An aspartate sits on a helix of the bacterial CRISPR-associated endoribonuclease Cas2, with a lysine on one side and a tyrosine on the other. It belongs to a largely helical, highly charged site, which the antibody Fv in this series is modelled to cover. All the structures and outcomes here are computed predictions, and none has been measured.

The Cas2 target: MNMIVAYDIADPKRIAQVARILKDYGVRVQKSIFEVDAKGGIFADMKERVEKVIAPAEDGVKYFPLCRKCAGTVEIIGQGVYADPDEEYCIF

The starting Fv: VH: QITLKESGPTLVKPTQTLTLTCTFSGFSVEDEPHRDSWIRQPPGKALEWLASIWSMGDKAYNPSLKSRLTVTKDTSKNQVVLTMTNMDPVDTATYYCARLVTLIDYYWGQGTLVTVSS VL: DIQMTQSPSSLSTSVGDRVTITCRASQDIDKYLAWYQQKPGKAPKLLIYDASTLQSGVASRFSGSGSGTDFTFTISSLQPEDVATYFCQQELTMSPTFGQGTKLEIK

Backbone model:
Amino acid sequence: MNMIVAYDIADPKRIAQVARILKDYGVRVQKSIFEVDAKGGIFADMKERVEKVIAPAEDGVKYFPLCRKCAGTVEIIGQGVYADPDEEYCIF
Amino acid sequence: QITLKESGPTLVKPTQTLTLTCTFSGFSVEDEPHRDSWIRQPPGKALEWLASIWSMGDKAYNPSLKSRLTVTKDTSKNQVVLTMTNMDPVDTATYYCARLVTLIDYYWGQGTLVTVSS
Amino acid sequence: DIQMTQSPSSLSTSVGDRVTITCRASQDIDKYLAWYQQKPGKAPKLLIYDASTLQSGVASRFSGSGSGTDFTFTISSLQPEDVATYFCQQELTMSPTFGQGTKLEIK
Repeated sequence: MNMIVAYDIADPKRIAQVARILKDYGVRVQKSIFEVDAKGGIFADMKERVEKVIAPAEDGVKYFPLCRKCAGTVEIIGQGVYADPDEEYCIF
Repeated sequence: QITLKESGPTLVKPTQTLTLTCTFSGFSVEDEPHRDSWIRQPPGKALEWLASIWSMGDKAYNPSLKSRLTVTKDTSKNQVVLTMTNMDPVDTATYYCARLVTLIDYYWGQGTLVTVSS
Repeated sequence: DIQMTQSPSSLSTSVGDRVTITCRASQDIDKYLAWYQQKPGKAPKLLIYDASTLQSGVASRFSGSGSGTDFTFTISSLQPEDVATYFCQQELTMSPTFGQGTKLEIK
């Protein structure tokens, strides 16, 4: 099953934590969007880890399940992946 | 294609610390999403999950055993290590490592029997 | 802690027979249940995940159904190579738990 995970998180520390969690499940395709393809039980595991980090009064996470047919119609312009700037800080 | 092998002592004495190593071979991509787990099975009894470590390094432990368990990962050696303190005869079991790859494919080691006895 | 209760504990039947094994969770686990086959001295093999989805490379005579708390595993026509212990596992939580198993034998 394919899933798009989109988040809007207020605190930079929680943003980094959620992105780090989602890297265990899928690929970052936009700044605040991941694409995950996994067994259904794995999504429950992923959601549990994200829920322990977010602050529901300030943060939002949306899960968009895609059927196999819909996932096959996704159009990509550009690279379709996102480099993670939070882990690539340079010190000079 | 991917093989997992558990290694470590097969006999330990009560109160000793067990260290088990899971070595992965035939697997060339550590940067894909994955989760590694340690599971044990006492003779004739149900499997019991011990600990997991995800590809980005986060860990989870069985709550009833958490104070006794440590899991670590060395990606340069393709190894995941379990440490379990204060062993007792009731901890006698076959210990397995397993890897969930691409979040669909499960691979298990053959298991190693650890006997805890005086 | 989610307890998984499995029945029967053992079952002896004939080649070609339909086999049914049940698993009950102590709380609602949606469809997040897996079925494993384990032969003596071997690691468990995943047969079914998400209650009813067959793992790649697994024979079509194996099937699963159910949701919530009650789940069923079926072998439509028992083959000699199916002699093993079968058990369920919940994967709803980060702390997976397992059924005690059903030992399947041929008469």

Residues are numbered sequentially along each chain, not by an antibody scheme. That aspartate is Cas2 D24, which faces CDR-H1 and CDR-H2, while CDR-H3 and the light chain meet the stretch around Cas2 K39 to I42. Each variant is built on and compared with the baseline, the best design so far.

The first variant changes L to D at heavy-chain position 103, in CDR-H3, and scores far below the baseline. The leucine rests against Cas2 Y25, A38 and I42, whereas the variant has no reliably predicted pose. With the loop in this arrangement, a charge probably sits poorly among those mostly nonpolar neighbours.

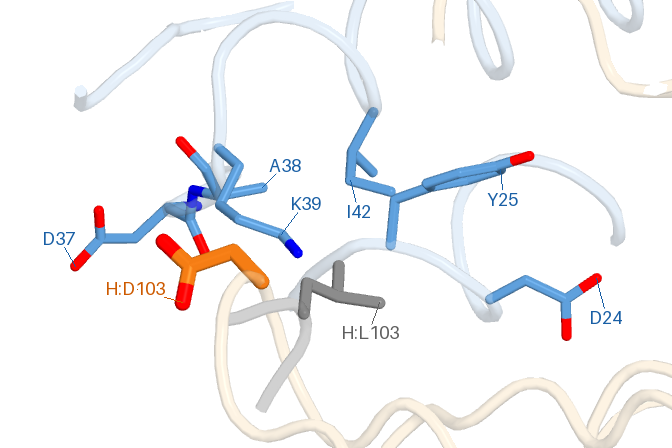
Heavy-chain L103D is overlaid on the baseline pose, with the old side chain gray, the new one orange, and Cas2 residues, including Y25, A38 and I42, blue. Throughout, dashed lines are the polar contacts of just the one model drawn; the text goes by what most predictions agree on, which may be fewer bonds.

Changing D to L at heavy-chain position 58, in CDR-H2, ranks far lower. The aspartate forms a salt bridge with Cas2 R49 despite lying near the like-charged D24. Leucine leaves the docking uncertain, suggesting that the attraction is worth more than relief from the repulsion.

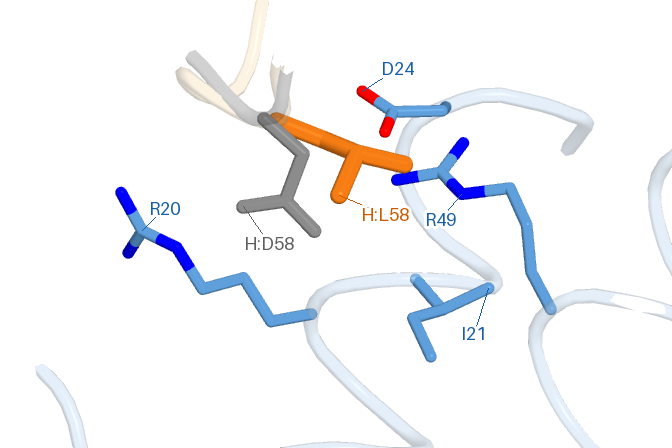
Heavy-chain D58L is laid onto the baseline pose beside Cas2 R20, D24 and R49.

S to G at heavy-chain position 55, also in CDR-H2, is predicted to weaken binding greatly. Serine hydrogen-bonds to Cas2 D24 through both backbone and side chain. Glycine removes the hydroxyl and adds flexibility, and either could explain why no clear pose emerges.

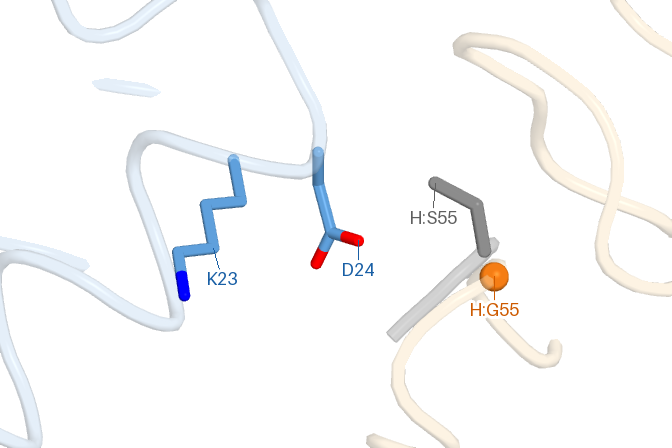
Heavy-chain S55G appears on the baseline pose with Cas2 K23 and D24.

With Y to D at light-chain position 49, in the framework, the design scores far below the baseline. The tyrosine lies against Cas2 K39. Aspartate could in principle pair with that lysine, but the complex becomes uncertain, so a broad ring may suit the lysine's long carbon stem better.

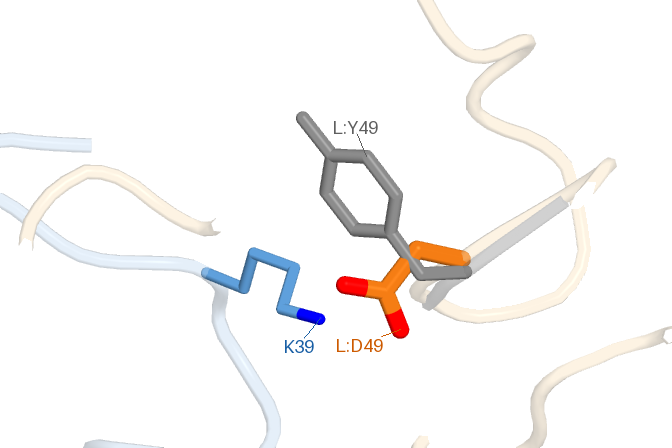
Light-chain Y49D is overlaid on the baseline pose next to Cas2 K39.

L to Y at light-chain position 92, in CDR-L3, ranks much lower. Leucine only grazes Cas2 A44 and D45, and the tyrosine variant cannot be placed with confidence. Such slight contacts do not explain so large a drop.

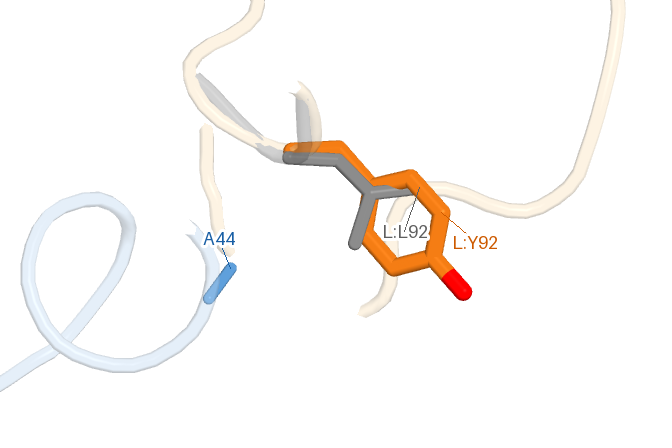
Light-chain L92Y is shown with Cas2 A44.

The next variant combines W to V at heavy-chain position 54 with Y to R at light-chain position 32 and Y to I at light-chain position 49. It scores far below the baseline. In CDR-H2, the tryptophan contacts Cas2 D24 and R49 and hydrogen-bonds to Y25. Light-chain Y32, in CDR-L1, covers Cas2 G40 and G41, and light-chain Y49 meets Cas2 K39. Losing these aromatic surfaces may be what unsettles the pose, though no one mutation can be blamed.

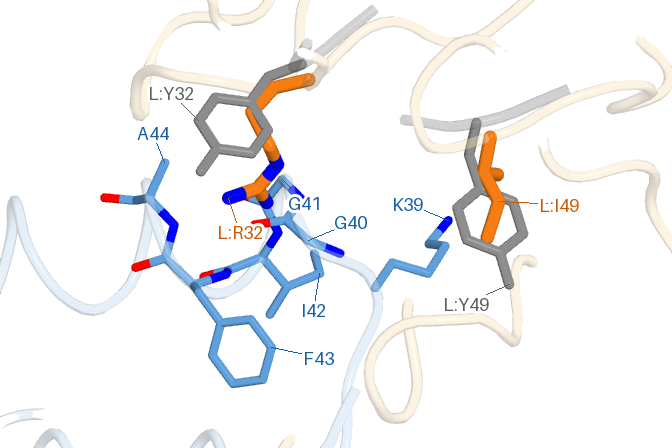
Light-chain Y32R and Y49I are laid onto the baseline pose beside Cas2 K39 through A44.

Together, P to I at heavy-chain position 33, S to L at 55 and L to W at 100 are predicted to weaken binding sharply. The CDR-H1 proline nestles against Cas2 D24, Y25 and G26, the serine bonds to Cas2 D24, and the CDR-H3 leucine brushes Cas2 K39 and I42. No dependable pose remains, perhaps because of added bulk or the missing hydroxyl.

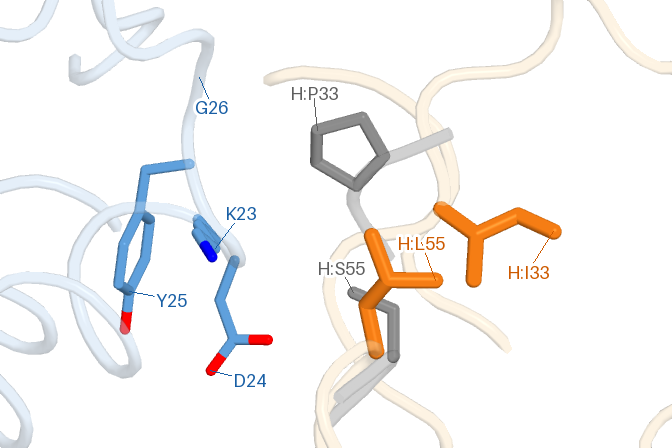
Heavy-chain P33I and S55L are shown with Cas2 K23, D24, Y25 and G26.

A variant with W to R at heavy-chain position 54, L to F at heavy-chain position 103 and M to N at light-chain position 94 ranks far lower. The methionine, in CDR-L3, lies along Cas2 D45, E48 and R49, and asparagine is shorter and more polar. The new arginine might repel Cas2 R49, and phenylalanine might crowd Cas2 Y25 or I42. Without a trustworthy structure, these remain guesses.

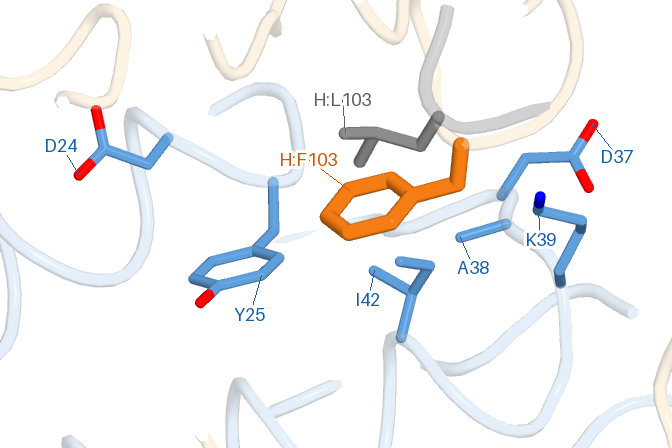
Heavy-chain L103F is overlaid on the baseline pose near Cas2 Y25, A38 and I42.

W to F at heavy-chain position 54, M to D at heavy-chain position 56 and M to S at light-chain position 94 jointly score far below the baseline. Heavy-chain M56, in CDR-H2, leans on Cas2 R20, K23 and D24, so aspartate there could bring like charges together. Phenylalanine also lacks tryptophan's hydrogen-bond donor, and serine offers little packing surface. The pose is unresolved and the effects cannot be separated.

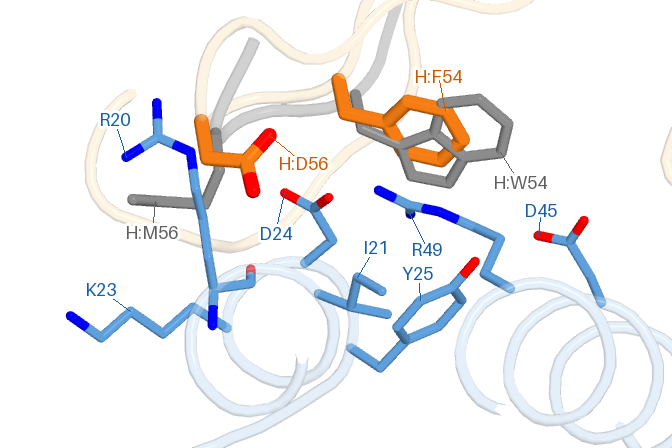
Heavy-chain M56D and W54F appear on the baseline pose with Cas2 R20, K23, D24, Y25 and R49.

V to G at heavy-chain position 101, in CDR-H3, scores above the baseline. Valine has no steady contact with the target, and glycine only skims Cas2 I42. The larger changes are elsewhere: light-chain M94 gains contact with Cas2 K52, while heavy-chain L103 leaves Cas2 Y25, A38 and I42. Glycine may let the loop settle differently. This variant becomes the baseline.

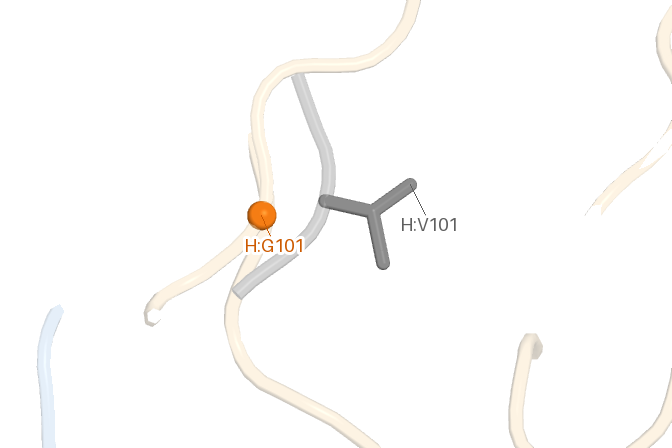
Heavy-chain V101G is shown with no Cas2 residue close enough to draw.

On that background, S to I at heavy-chain position 55 ranks far lower. Isoleucine cannot reproduce serine's side-chain hydrogen bond to Cas2 D24, and the Fv has no settled placement. Since both smaller and larger replacements fare badly, the hydroxyl is probably what matters.

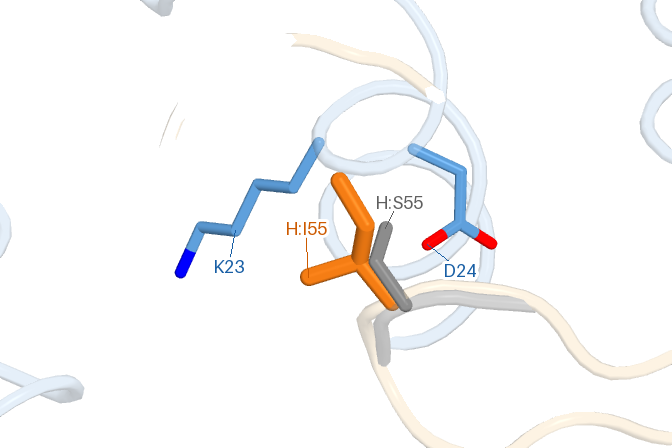
Heavy-chain S55I is shown beside Cas2 K23 and D24.

W to Y at heavy-chain position 54 scores about level with the baseline. Both rings press against Cas2 D24, D45 and R49 and hydrogen-bond to D45, although tyrosine gives up the bond to Cas2 Y25. Either polar aromatic appears to serve, and the baseline keeps its tryptophan.

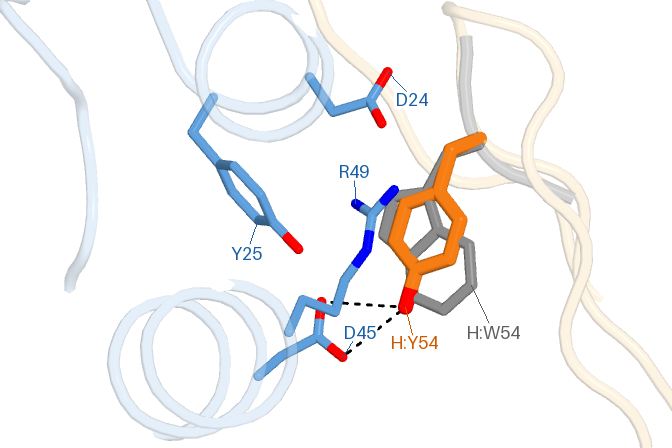
Heavy-chain W54Y is shown among Cas2 D24, Y25, D45 and R49.

Combining P to V at heavy-chain position 33, S to A at heavy-chain position 55 and E to K at light-chain position 91 is predicted to weaken binding greatly. The variant loses the proline ring and serine hydroxyl beside Cas2 D24, and reverses a CDR-L3 charge that rests against Cas2 G41. Any of these could account for its uncertain docking.

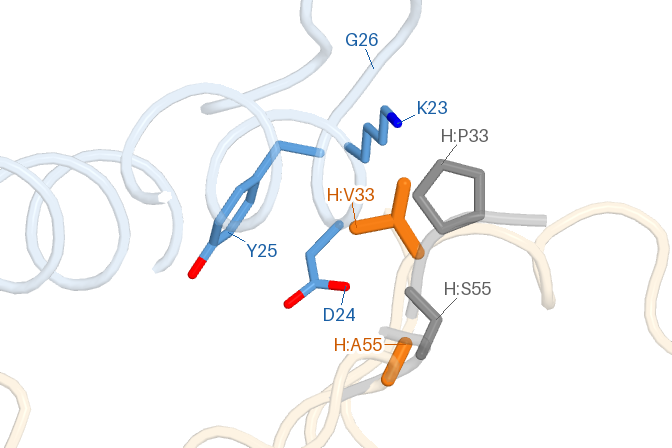
Heavy-chain P33V and S55A appear with Cas2 K23 through G26.

L to D at heavy-chain position 103, now alongside heavy-chain G101, ranks higher and is carried forward. In this setting the leucine merely brushes Cas2 D37, and aspartate lightly touches Cas2 K39 and I42, while light-chain M94 loses its contact with Cas2 K52. The same mutation ranks far lower in the starting design. The likely difference is that leucine now has little packing to lose, and an acid near the target's lysine may be welcome.

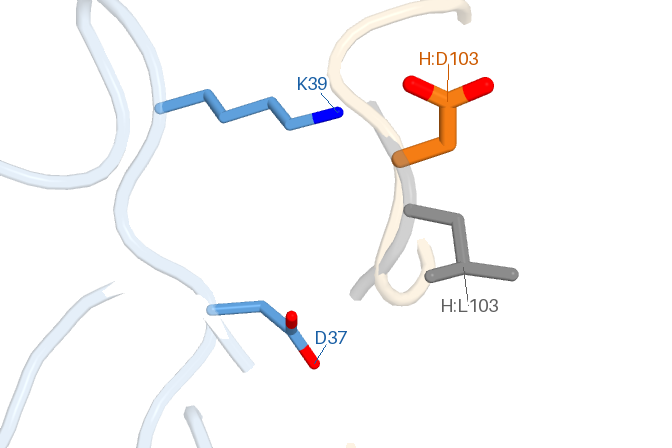
Heavy-chain L103D is shown with Cas2 D37 and K39.

P to K at heavy-chain position 33, L to E at heavy-chain position 100 and Y to Q at light-chain position 32 together score far below the new baseline. The proline sits against Cas2 D24 to G26, the leucine against Cas2 I42, and the tyrosine against Cas2 G40 and A44. Flexible polar side chains probably replace that packing poorly, and no convincing pose results.

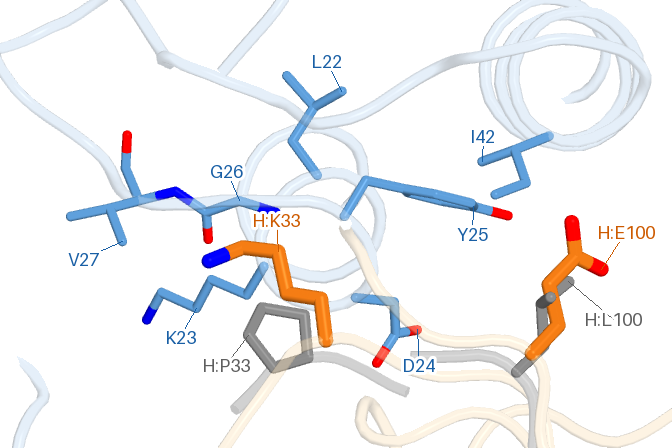
Heavy-chain P33K and L100E are laid onto the baseline pose near Cas2 D24, Y25, G26 and I42.

Another variant carries D to Q at heavy-chain position 58, T to N at heavy-chain position 102 and T to K at light-chain position 93, and ranks much lower. The aspartate now forms salt bridges with Cas2 R20 and R49, the CDR-H3 threonine meets Cas2 D37, and the CDR-L3 threonine grazes Cas2 E48. The new contacts cannot be read reliably. Losing the acid is a plausible cause, given the earlier leucine there, but it is not isolated.

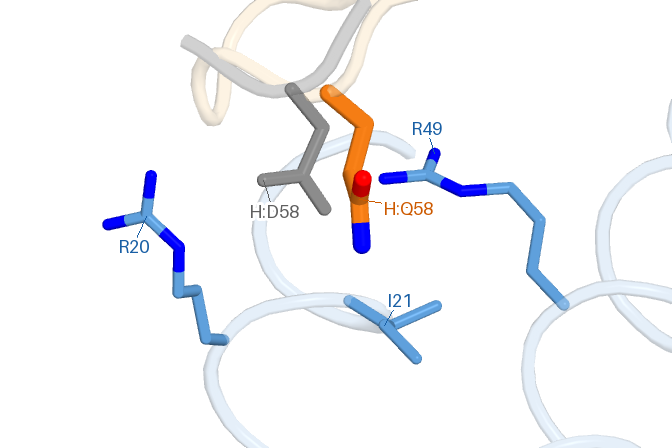
Heavy-chain D58Q is overlaid on the baseline pose with Cas2 R20, I21 and R49.

On its own, P to V at heavy-chain position 33 scores far below the baseline. Proline's fit against Cas2 D24, Y25 and G26 gives way to an ill-defined complex. Valine is similar in size, which suggests that the ring's shape or its restraint on the backbone matters.

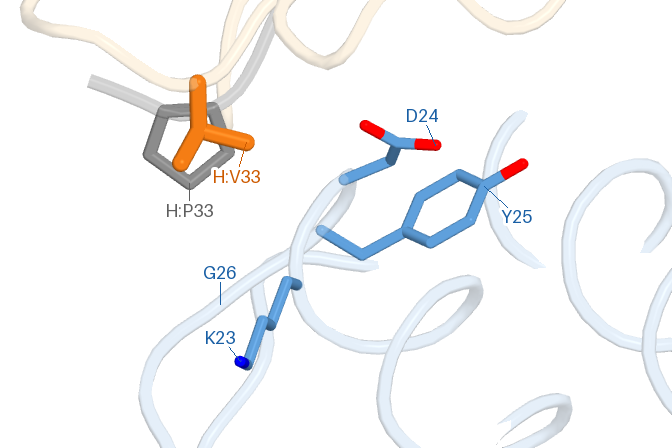
Heavy-chain P33V appears on the baseline pose beside Cas2 K23 through G26.

W to Y at heavy-chain position 54, I to Y at heavy-chain position 104 and T to R at light-chain position 93 are together predicted to strengthen binding, and all are kept. In CDR-H3, Y104 retains isoleucine's packing with Cas2 K39 and I42 and adds a hydrogen bond to the backbone of Cas2 G41. Heavy-chain Y54 bonds to Cas2 D45 in place of Y25, while light-chain R93, like threonine, only skims Cas2 E48. Elsewhere, light-chain D50 settles against Cas2 G40, and heavy-chain P33 loses Cas2 G26. The added bond is an appealing explanation, but no variant tests it alone.

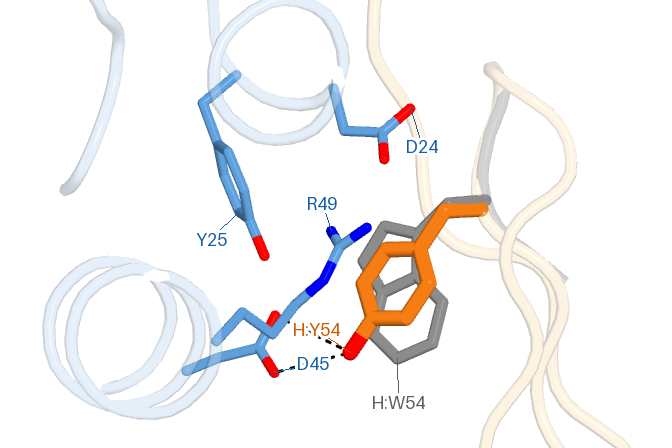
Heavy-chain W54Y is shown with Cas2 D24, Y25, D45 and R49.

This last variant is the best overall, ranking far higher than the start with a confidently predicted interface. It carries heavy-chain W54Y, V101G, L103D and I104Y, plus light-chain T93R.

Its sequence: VH: QITLKESGPTLVKPTQTLTLTCTFSGFSVEDEPHRDSWIRQPPGKALEWLASIYSMGDKAYNPSLKSRLTVTKDTSKNQVVLTMTNMDPVDTATYYCARLGTDYDYYWGQGTLVTVSS VL: DIQMTQSPSSLSTSVGDRVTITCRASQDIDKYLAWYQQKPGKAPKLLIYDASTLQSGVASRFSGSGSGTDFTFTISSLQPEDVATYFCQQELRMSPTFGQGTKLEIK

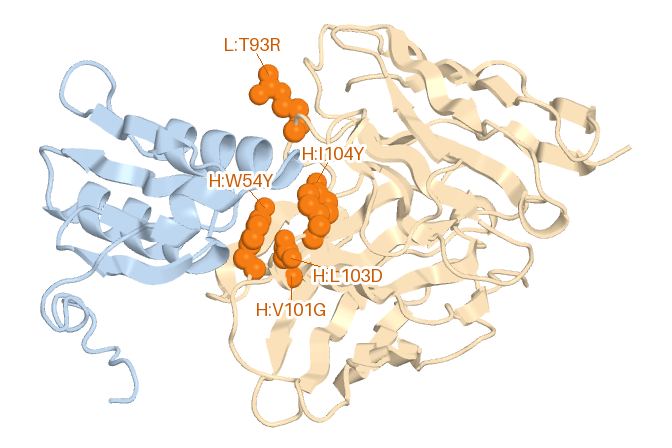
The whole final complex shows Cas2 in pale blue and the Fv in pale orange, with side chains that differ from the start as orange spheres.

Around Cas2 D24, the predictions favor a rigid proline at heavy-chain position 33, a hydrogen-bonding serine at 55 and a polar aromatic, tyrosine or tryptophan, at 54. Heavy-chain M56 adds packing and backbone hydrogen bonds. Complementary charges lie nearby, with heavy-chain D58 pairing with Cas2 R20 and R49, and heavy-chain R35 with Cas2 D45.

Along Cas2 D37 to I42, they favor a CDR-H3 with glycine at 101, packing from L100, T102 and Y104, and an acid at 103. In the final model that acid forms a salt bridge with Cas2 K39 and a backbone hydrogen bond to Cas2 D37, despite the like charge. Light-chain Y32, D50 and E91 cover the target's G40 and G41, and light-chain M94 lies along Cas2 D45, E48 and R49.

The predictions argue against replacing heavy-chain P33, removing the hydroxyl of heavy-chain S55 or the charge of heavy-chain D58, and placing aspartate at light-chain position 49 or tyrosine at light-chain position 92. They favor the acid at heavy-chain position 103 only once the nearby glycine is in place, so a mutation is worth reconsidering when its loop changes.